# Designing a minibinder for a VOC domain-containing protein

How does a small helical protein hold on to a surface where oily and charged groups sit side by side? Covering a nonpolar patch is favorable, but covering a charge strips away its water, a cost that a polar partner has to repay. That is the problem on these strands and loops of a VOC domain-containing protein from an Acidobacteriota bacterium.

Here is the target: MNSMVDSLFDQYDRGRMTRRHLVQALAALVLPTPALAQDGARASGPIVRGLSVNHVALTVSDVPRSFAFYQRLFGVTKGWPATDAGTGIHMDLPDGYISIDSVAGQKGVITHFAVAVDRMDRVAAKRLADKINSELPDAKARDAYQANTGGSTVNLRDPDGFFVQISSKDGR

And here is our starting binder, 73 residues long: EEDVEDVLDNFLFNGKISIKNYDIMEEGLEKIGIHTVDELLENLEDFKEYAKSKGIDNIDDITVSNFIDYLSR

Structure prediction before any mutation:
């Protein structure tokens, strides 16, 4: 630190940098890096751009009852595909869906939610999971391939323990 | 051969398993070092004992049985 500060002042005194550059360099040394970082890592924006809420998944105690409720309330329609589990329903909206399922020992819970991104193939999912883990290691992100649909996702935990899924907008 | 953790994740994200049971099974897979179907079958008794010790009261619970059946297909 002190030798680096001395070098900066020497460069300024010798006319090798402007007063503005000296002030910027000194500020970078004494202030928290996130607040003054103007390098490419900080200026590059988010890890991935979220486009929309793709879906929210609920665990309910009675799937037909919940479907009737949301059908009456919002006019939702059954989406495709119906799950192979036989009892779950995707309730379609114009730009996303709500899924409802029942499972023993759980009700009235958001099981997970999903955020859509522009494109996610298998390679992109692995790279994204690696990048998330390097910058947000507590998320414990894992890429996942859905052989039955051909789609790829990244699955992770938020700081409060919510399960979060990242998928393509079209499920590809 | 499918990664066993990927299949368990699919169970959660398709509403086939509760969050509690997912966390227990995921921890069991990690602690025992199970990544493949062969490793699950080699360590099946240890895996079931772990799950039971953590509160999956019936190790033959439909959720655990469905998971094993799916992996064995």
């Amino acid at each position: 630190m002190n030798s680096m500060v001395d070098s900066l002042f020497d460069q300024y005194d010798r006319g090798r940098m402007t007063r503005r550059h000296l002030v910027q360099a000194l500020a970078a040394l004494v202030l928290p890096t996130p607040a003054l970082a103007q390098d490419g890592a900080r200026a590059s924006g988010p890890i991935v751009r979220g486009l929309s809420v793709n879906h929210v998944a609920l665990t309910v105690s009675d799937v037909p009852r919940s479907f009737a409720f949301y059908q009456r309330l919002f006019g939702v329609t059954k989406g495709w595909p119906a799950t192979d589990a036989g009892t779950g329903i995707h309730m379609d909206l114009p730009d996303g869906y709500i899924s409802i399922d029942s499972v023993a020992g759980q009700k009235g819970v958001i099981t997970h939610f999903a955020v859509a991104v522009d494109r996610m193939d298998r390679v992109a999912a692995k790279r994204l999971a690696d990048k998330i883990n390097s910058e947000l290691p507590d998320a414990k992100a894992r890429d996942a391939y859905q052989a039955n649909t051909g789609g790829s996702t990244v699955n992770l935990r938020d700081p409060d323990g919510f399960f979060v899924q990242i998928s393509s907008k079209d499920g590809r | 051969e499918e990664d066993v953790e990927d299949v368990l994740d699919n169970f959660l994200f398709n509403g086939k398993i509760s969050i509690k049971n997912y966390d227990i099974m995921e921890e069991g897979l990690e602690k025992i070092g199970i990544h493949t179907v062969d490793e699950l079958l080699e360590n099946l008794e240890d895996f079931k004992e772990y799950a039971k010790s953590k509160g999956i009261d019936n190790i033959d619970d439909i959720t655990v049985s469905n998971f094993i059946d799916y992996l064995s297909r």

Every structure here is computed, and every effect on binding is an estimate that no experiment has checked.

At the start, the binder's first helix lays Leu12 and Phe13 against target Phe163, and its second helix adds Ile19 and Tyr22. Binder Asp9 and Asp23 pair with target Arg142 and Arg157, respectively. We compare each mutant with the parent sequence, meaning the best design so far.

1. Introduced into the parent sequence, Y22A and D23K are predicted to impair binding. In helix 2, alanine loses the tyrosine's contact with target Phe163. Lysine reaches that ring but gives up the salt bridge to target Arg157. Binder Asp9 and Glu26 take over that pairing, so the missing tyrosine may be the greater cost.

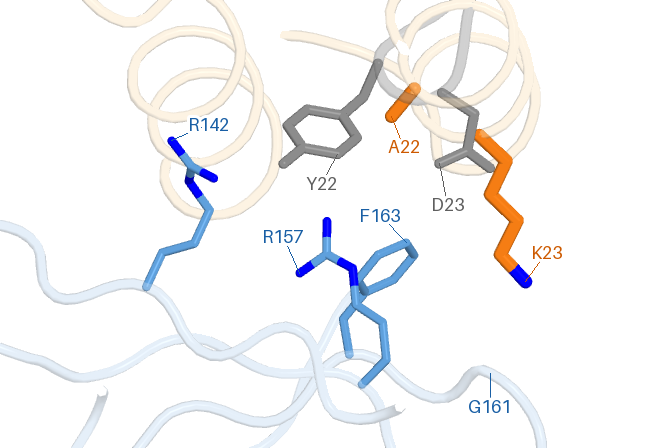
D23K and Y22A near target Arg157 and Phe163, with old side chains gray, new ones orange and target residues blue. In every panel, a dashed line is a polar contact in that particular model; a bond that most other predictions lack is treated as absent in the text.

2. What F13A and I17L do, basically, is sharply reduce predicted binding. The mutant cannot be placed reliably on the target. Binder Phe13 normally nestles among target His112, Asn155, Phe163 and Gln165, while loop residue Ile17 only grazes target Val103, making the lost ring the likelier cause.

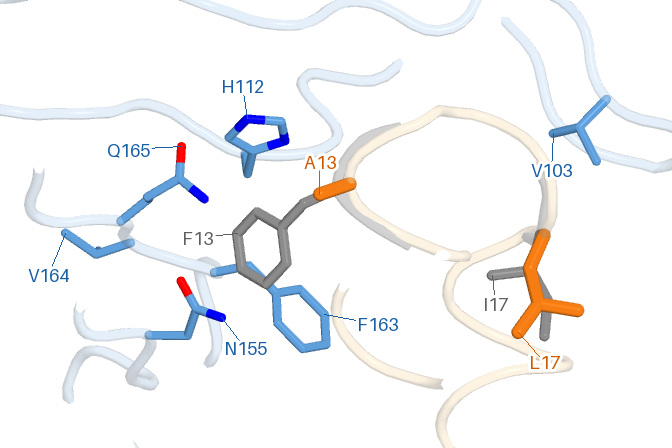
F13A and I17L overlaid on the parent's pose, near target Val103, His112 and Phe163.

3. The Y22F and D23E mutant, modelled with the target, seems no different as a binder, so the parent stays. Phenylalanine preserves the contact with target Phe163. Binder Glu26 replaces position 23 as the partner of target Arg157, perhaps compensating, although binder Asp9 loses its bridge to target Arg142.

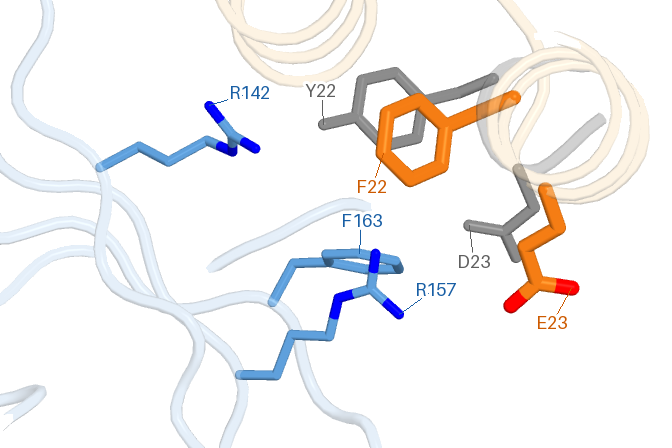
Y22F and D23E beside target Arg142, Arg157 and Phe163.

4. We examine binding for E5L with D6Q, and the prediction is a gain over the parent sequence. Both original acids in helix 1 scarcely reach the target. Now Leu5 lies against target Arg142, and Gln6 hydrogen-bonds to the backbone of target Asp143, plausibly a better neighbor for an amide than for another acid. Binder Asn10 also bonds to the backbone of target Tyr145. We keep both swaps.

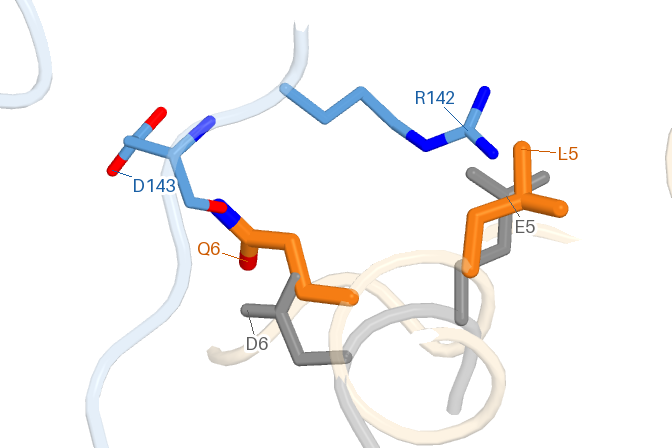
E5L and D6Q beside target Arg142 and Asp143.

5. Placed in this new parent, L12F, N14G, D23K and S65K boost predicted binding. The larger Phe12 spans target Thr111 as well as Phe163, while Gly14 sheds a side chain that made only glancing contact. Lys23 again rests on target Phe163, leaving target Arg157 to binder Glu26. Position 65, in helix 4, has no lasting contact. Broader packing may help, but we cannot divide the credit, and all four swaps go forward.

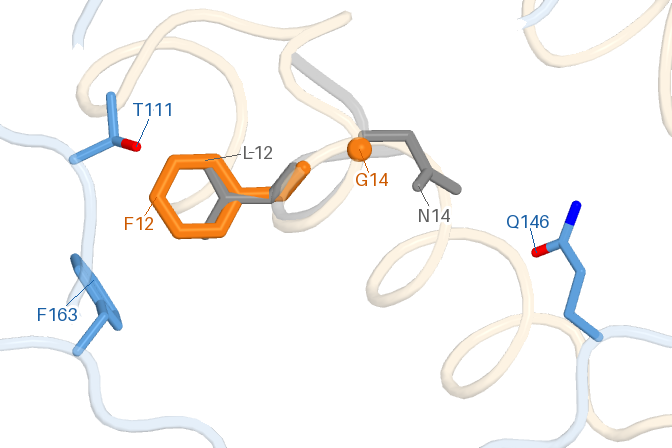
L12F and N14G with target Thr111, Gln146 and Phe163.

6. What E2D, L5N, K16E and E30F do in the model is reduce binding. Binder position 2 loses a faint contact, while Asn5 still meets target Arg142. Charge offers an explanation: Glu16 loses the lysine's contact with target Asp84, which could repel it, and Phe30 cannot keep the glutamate's salt bridges to target Lys140 and Arg142.

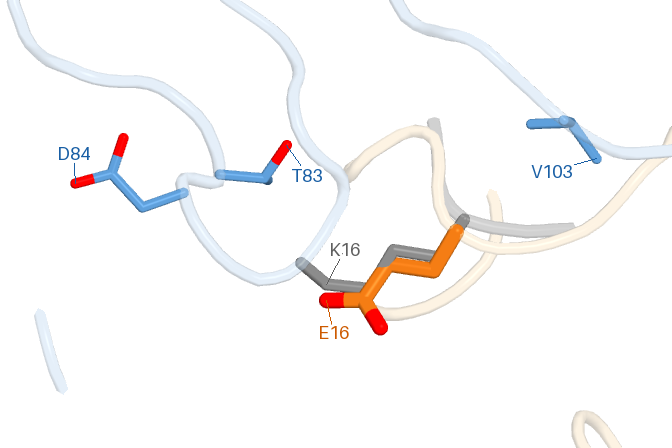
K16E near target Thr83, Asp84 and Val103.

7. The K16H and L40F mutant, modelled in the complex, appears to be a stronger binder. Where the loop's lysine simply leaned on target Asp84, histidine hydrogen-bonds to it and also touches target Ala85. Binder Gly14 gains a backbone-to-backbone bond with that alanine, and binder Tyr70 bonds to the aspartate. Position 40, in helix 3, stays off the interface, so histidine is the likelier contributor, though both swaps are kept.

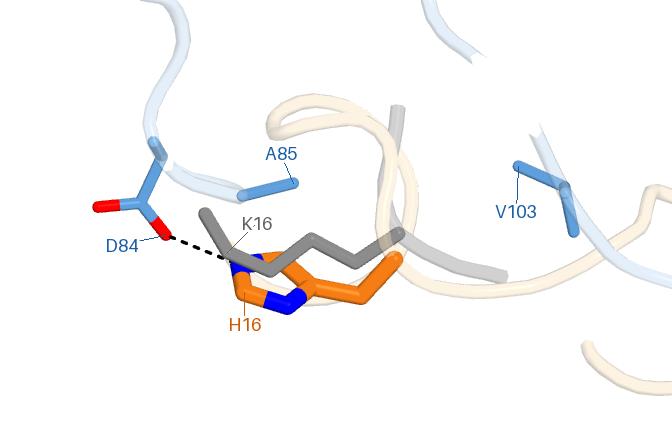
K16H near target Asp84, Ala85 and Val103.

8. For F13H, G14S, Y22D and E26D, the computed result is a large loss relative to the parent sequence. No dependable complex emerges, so we reason from the parent. These swaps make position 13 more polar, remove the tyrosine that by now hydrogen-bonds to target Arg142 and Arg157, and shorten the acid that reaches both arginines and target Lys140. Serine may also crowd the approach to target Ala85.

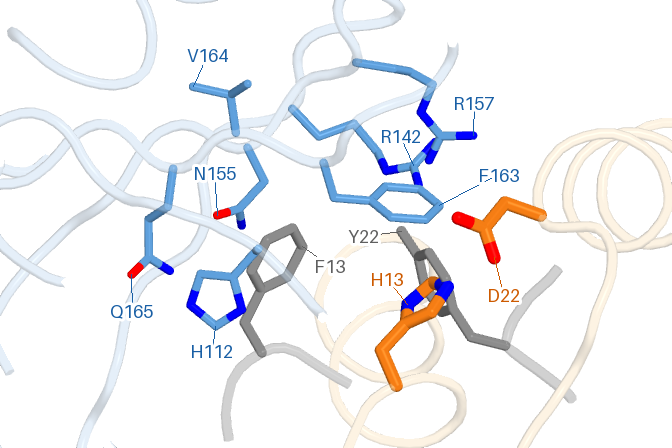
F13H and Y22D overlaid on the parent's pose, with target His112, Arg142, Arg157 and Phe163.

9. Swapped into the parent sequence, F13H, H16S, I17Q and I19L severely impair predicted binding, leaving the binder's placement uncertain. Histidine may be too polar to stand in for binder Phe13. But we also replace the side chains that meet target Asp84 and Thr111, at binder positions 16 and 19, so the cause may be shared.

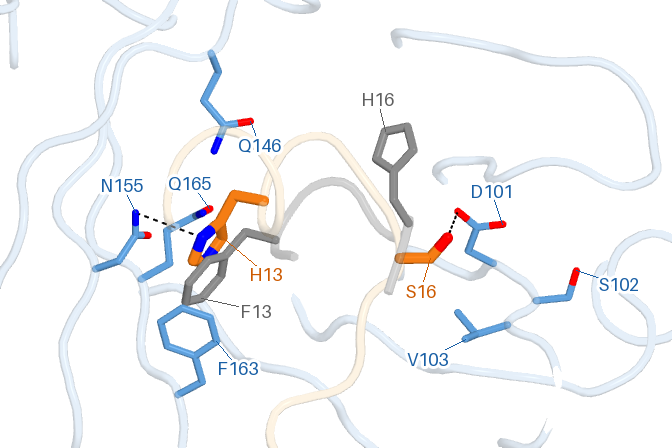
F13H and H16S with target Val103, Asn155, Phe163 and Gln165.

10. What F12L and H16G do is lower the expected binding. Leucine keeps target Phe163 but no longer reaches Thr111, and glycine has no side chain to offer target Asp84. The backbone bond between binder Gly14 and target Ala85 goes too, suggesting that His16 helps hold this stretch in place.

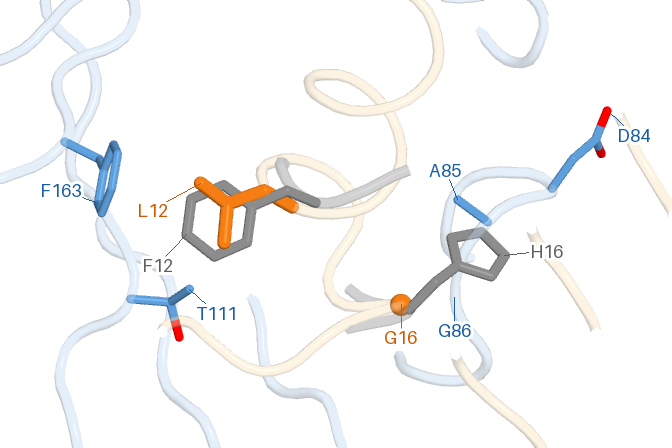
F12L and H16G with target Asp84, Ala85, Thr111 and Phe163.

11. The I17L, S18A, I19Y and R73V mutant, once modelled, looks like a far weaker binder, with no trustworthy bound arrangement. In the parent, positions 17 and 73 only brush the target, whereas Ser18 and Ile19 engage target Gln106. Tyrosine may be too bulky where isoleucine meets target Thr111, though nothing isolates that effect.

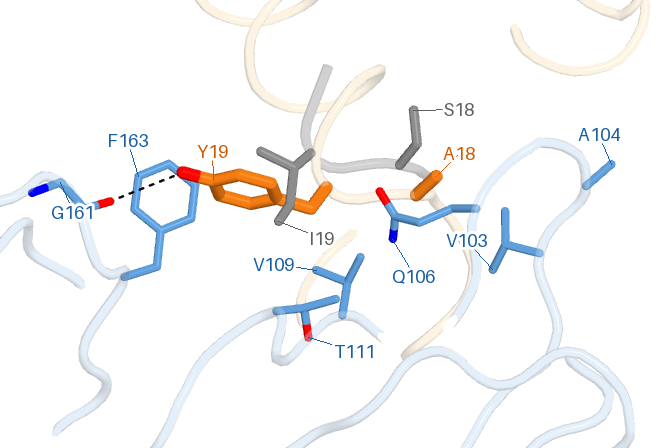
I19Y and S18A near target Gln106, Val109 and Thr111.

12. We examine binding for I19T with I59L, and the prediction is parity, so neither swap is kept. Thr19 retains the backbone bond to target Gln106, adds a further hydrogen bond to it, and shifts its packing from target Thr111 to Phe163. That looks like an even trade between two beta-branched residues. Binder position 59 makes no lasting contact either way.

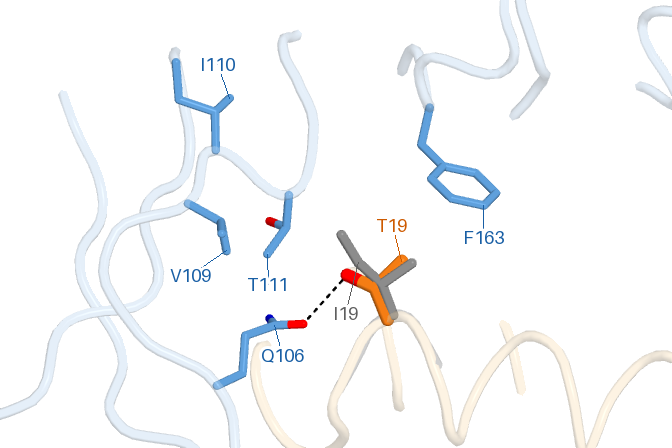
I19T among target Gln106, Thr111 and Phe163.

13. Put into the parent sequence, G14S, S18A, I19L and Y22L are predicted to weaken binding greatly. Leu22 cannot supply the tyrosine's hydrogen bonds to target Arg142 and Arg157, and the other swaps may disturb the fit against target Ala85 and Gln106. Without a credible complex, we cannot separate these possibilities.

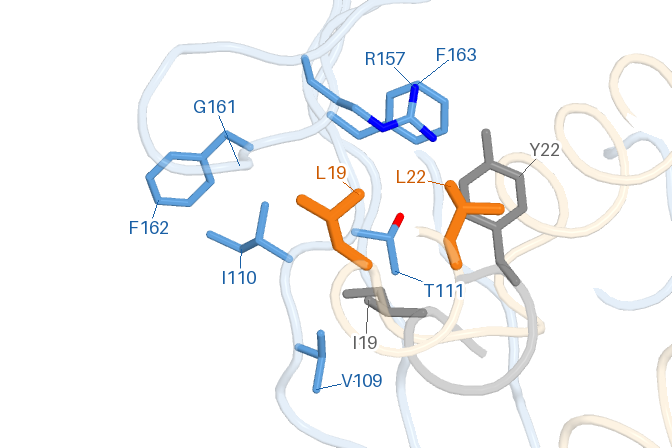
I19L and Y22L near target Thr111, Arg157 and Phe163.

14. What Y22M and E30I do, by this calculation, is reduce binding. Methionine still covers target Phe163 but loses the bonds to the target's arginines, and isoleucine forfeits the salt bridges to target Lys140 and Arg142. Farther away, binder Gly14 and His16 lose their bonds to target Ala85 and Asp84. Helix 2 apparently needs polar groups as well as packing.

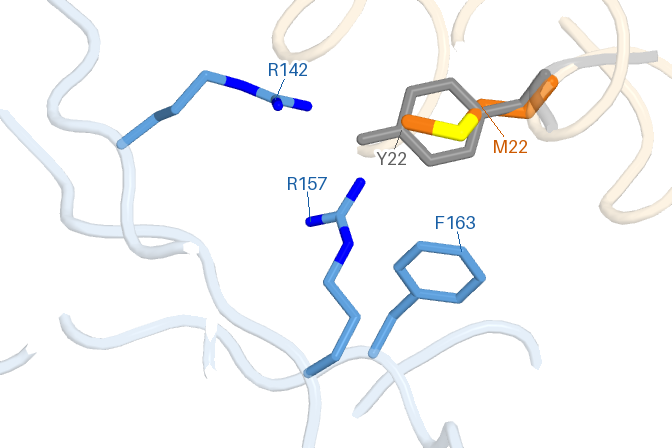
Y22M beside target Arg142, Arg157 and Phe163.

15. The F12M, G15Q, E30H and Y70W mutant, modelled with the target, seems a much weaker binder. Gln15, in the binder's loop, actually gains hydrogen bonds to target Thr59, Thr111 and the Leu58 backbone. But Met12 loses target Thr111, His30 loses the salt bridges, and Trp70 loses target Asp84. Binder Gly14 and His16 give up their hydrogen bonds too. New contacts, it appears, need not repay the loss of established ones.

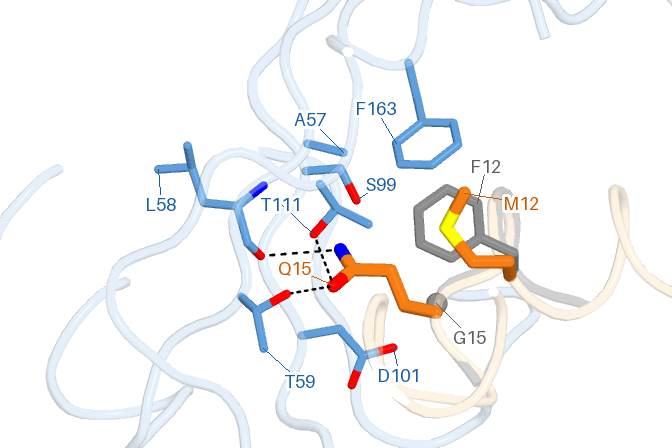
G15Q and F12M with target Leu58, Thr59, Thr111 and Phe163.

16. For I19M with E26K, predicted binding falls far below that of the parent sequence, and no clear binding mode emerges. Binder Glu26 normally pairs with target Lys140, Arg142 and Arg157, so a lysine there probably meets repulsion. Methionine may also fit less well than isoleucine against target Thr111.

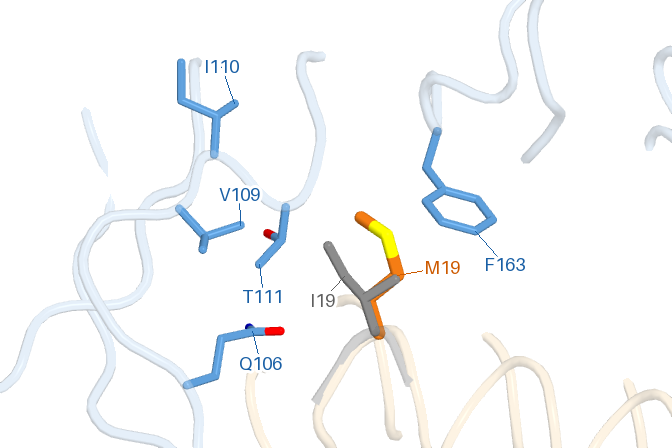
I19M overlaid on the parent's pose, near target Gln106, Thr111 and Phe163.

17. Swapped into the parent sequence, S18Y and E26W sharply impair computed binding, and the complex is too uncertain to read. Tryptophan removes the charge facing the target's basic cluster, while tyrosine adds bulk where a small serine met target Gln106. Either could be responsible.

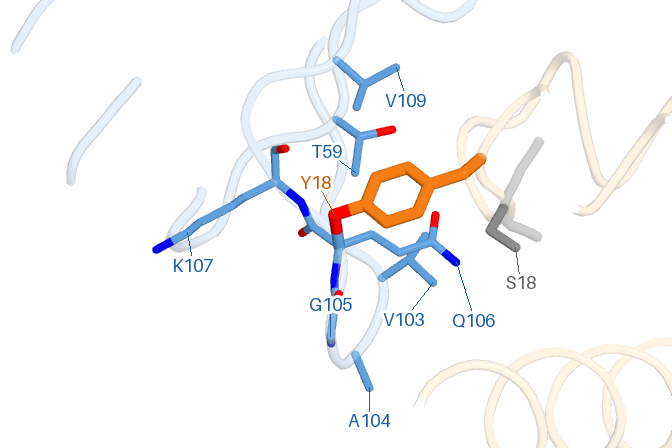
S18Y near target Val103, Ala104 and Gln106.

So the best design is mutant 7, which is predicted to bind far better than the start. It carries E5L, D6Q, L12F, N14G, K16H, D23K, L40F and S65K.

Here is its sequence: EEDVLQVLDNFFFGGHISIKNYKIMEEGLEKIGIHTVDEFLENLEDFKEYAKSKGIDNIDDITVKNFIDYLSR

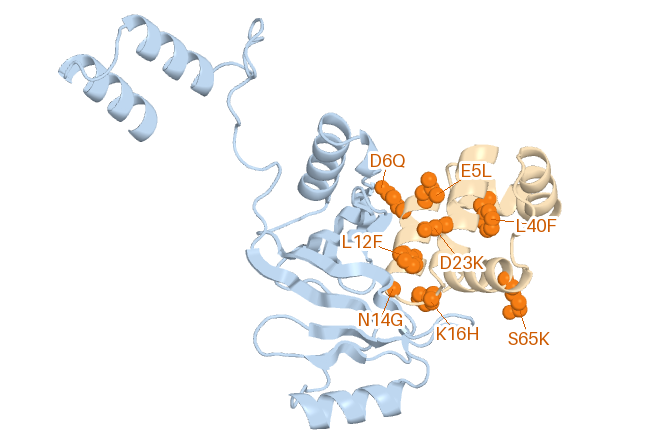
The whole final complex, with the target pale blue, the binder pale orange and side chains that differ from the start as orange spheres.

What, then, does this target want? The predictions favor an aromatic center, with binder Phe12, Phe13 and Tyr22 gathered around target Phe163. Beside it, they favor glutamates at binder positions 26 and 30, facing the cluster of target Lys140, Arg142 and Arg157. At the edges, they favor Leu5 and Gln6 against target Arg142 and Asp143, Gly14 for a close backbone approach to target Ala85, and hydrogen-bonding His16 and Tyr70 for target Asp84. Near target Gln106, a small serine at binder position 18 and isoleucine or threonine at 19 appear to fit.

Because the swaps come in groups, each single-position lesson is an inference. Still, the predictions argue against replacing the binder's central rings with small or polar residues, removing the negative charge at 26 or 30, putting an acid at 16, or crowding positions 14, 15, 18 and 19.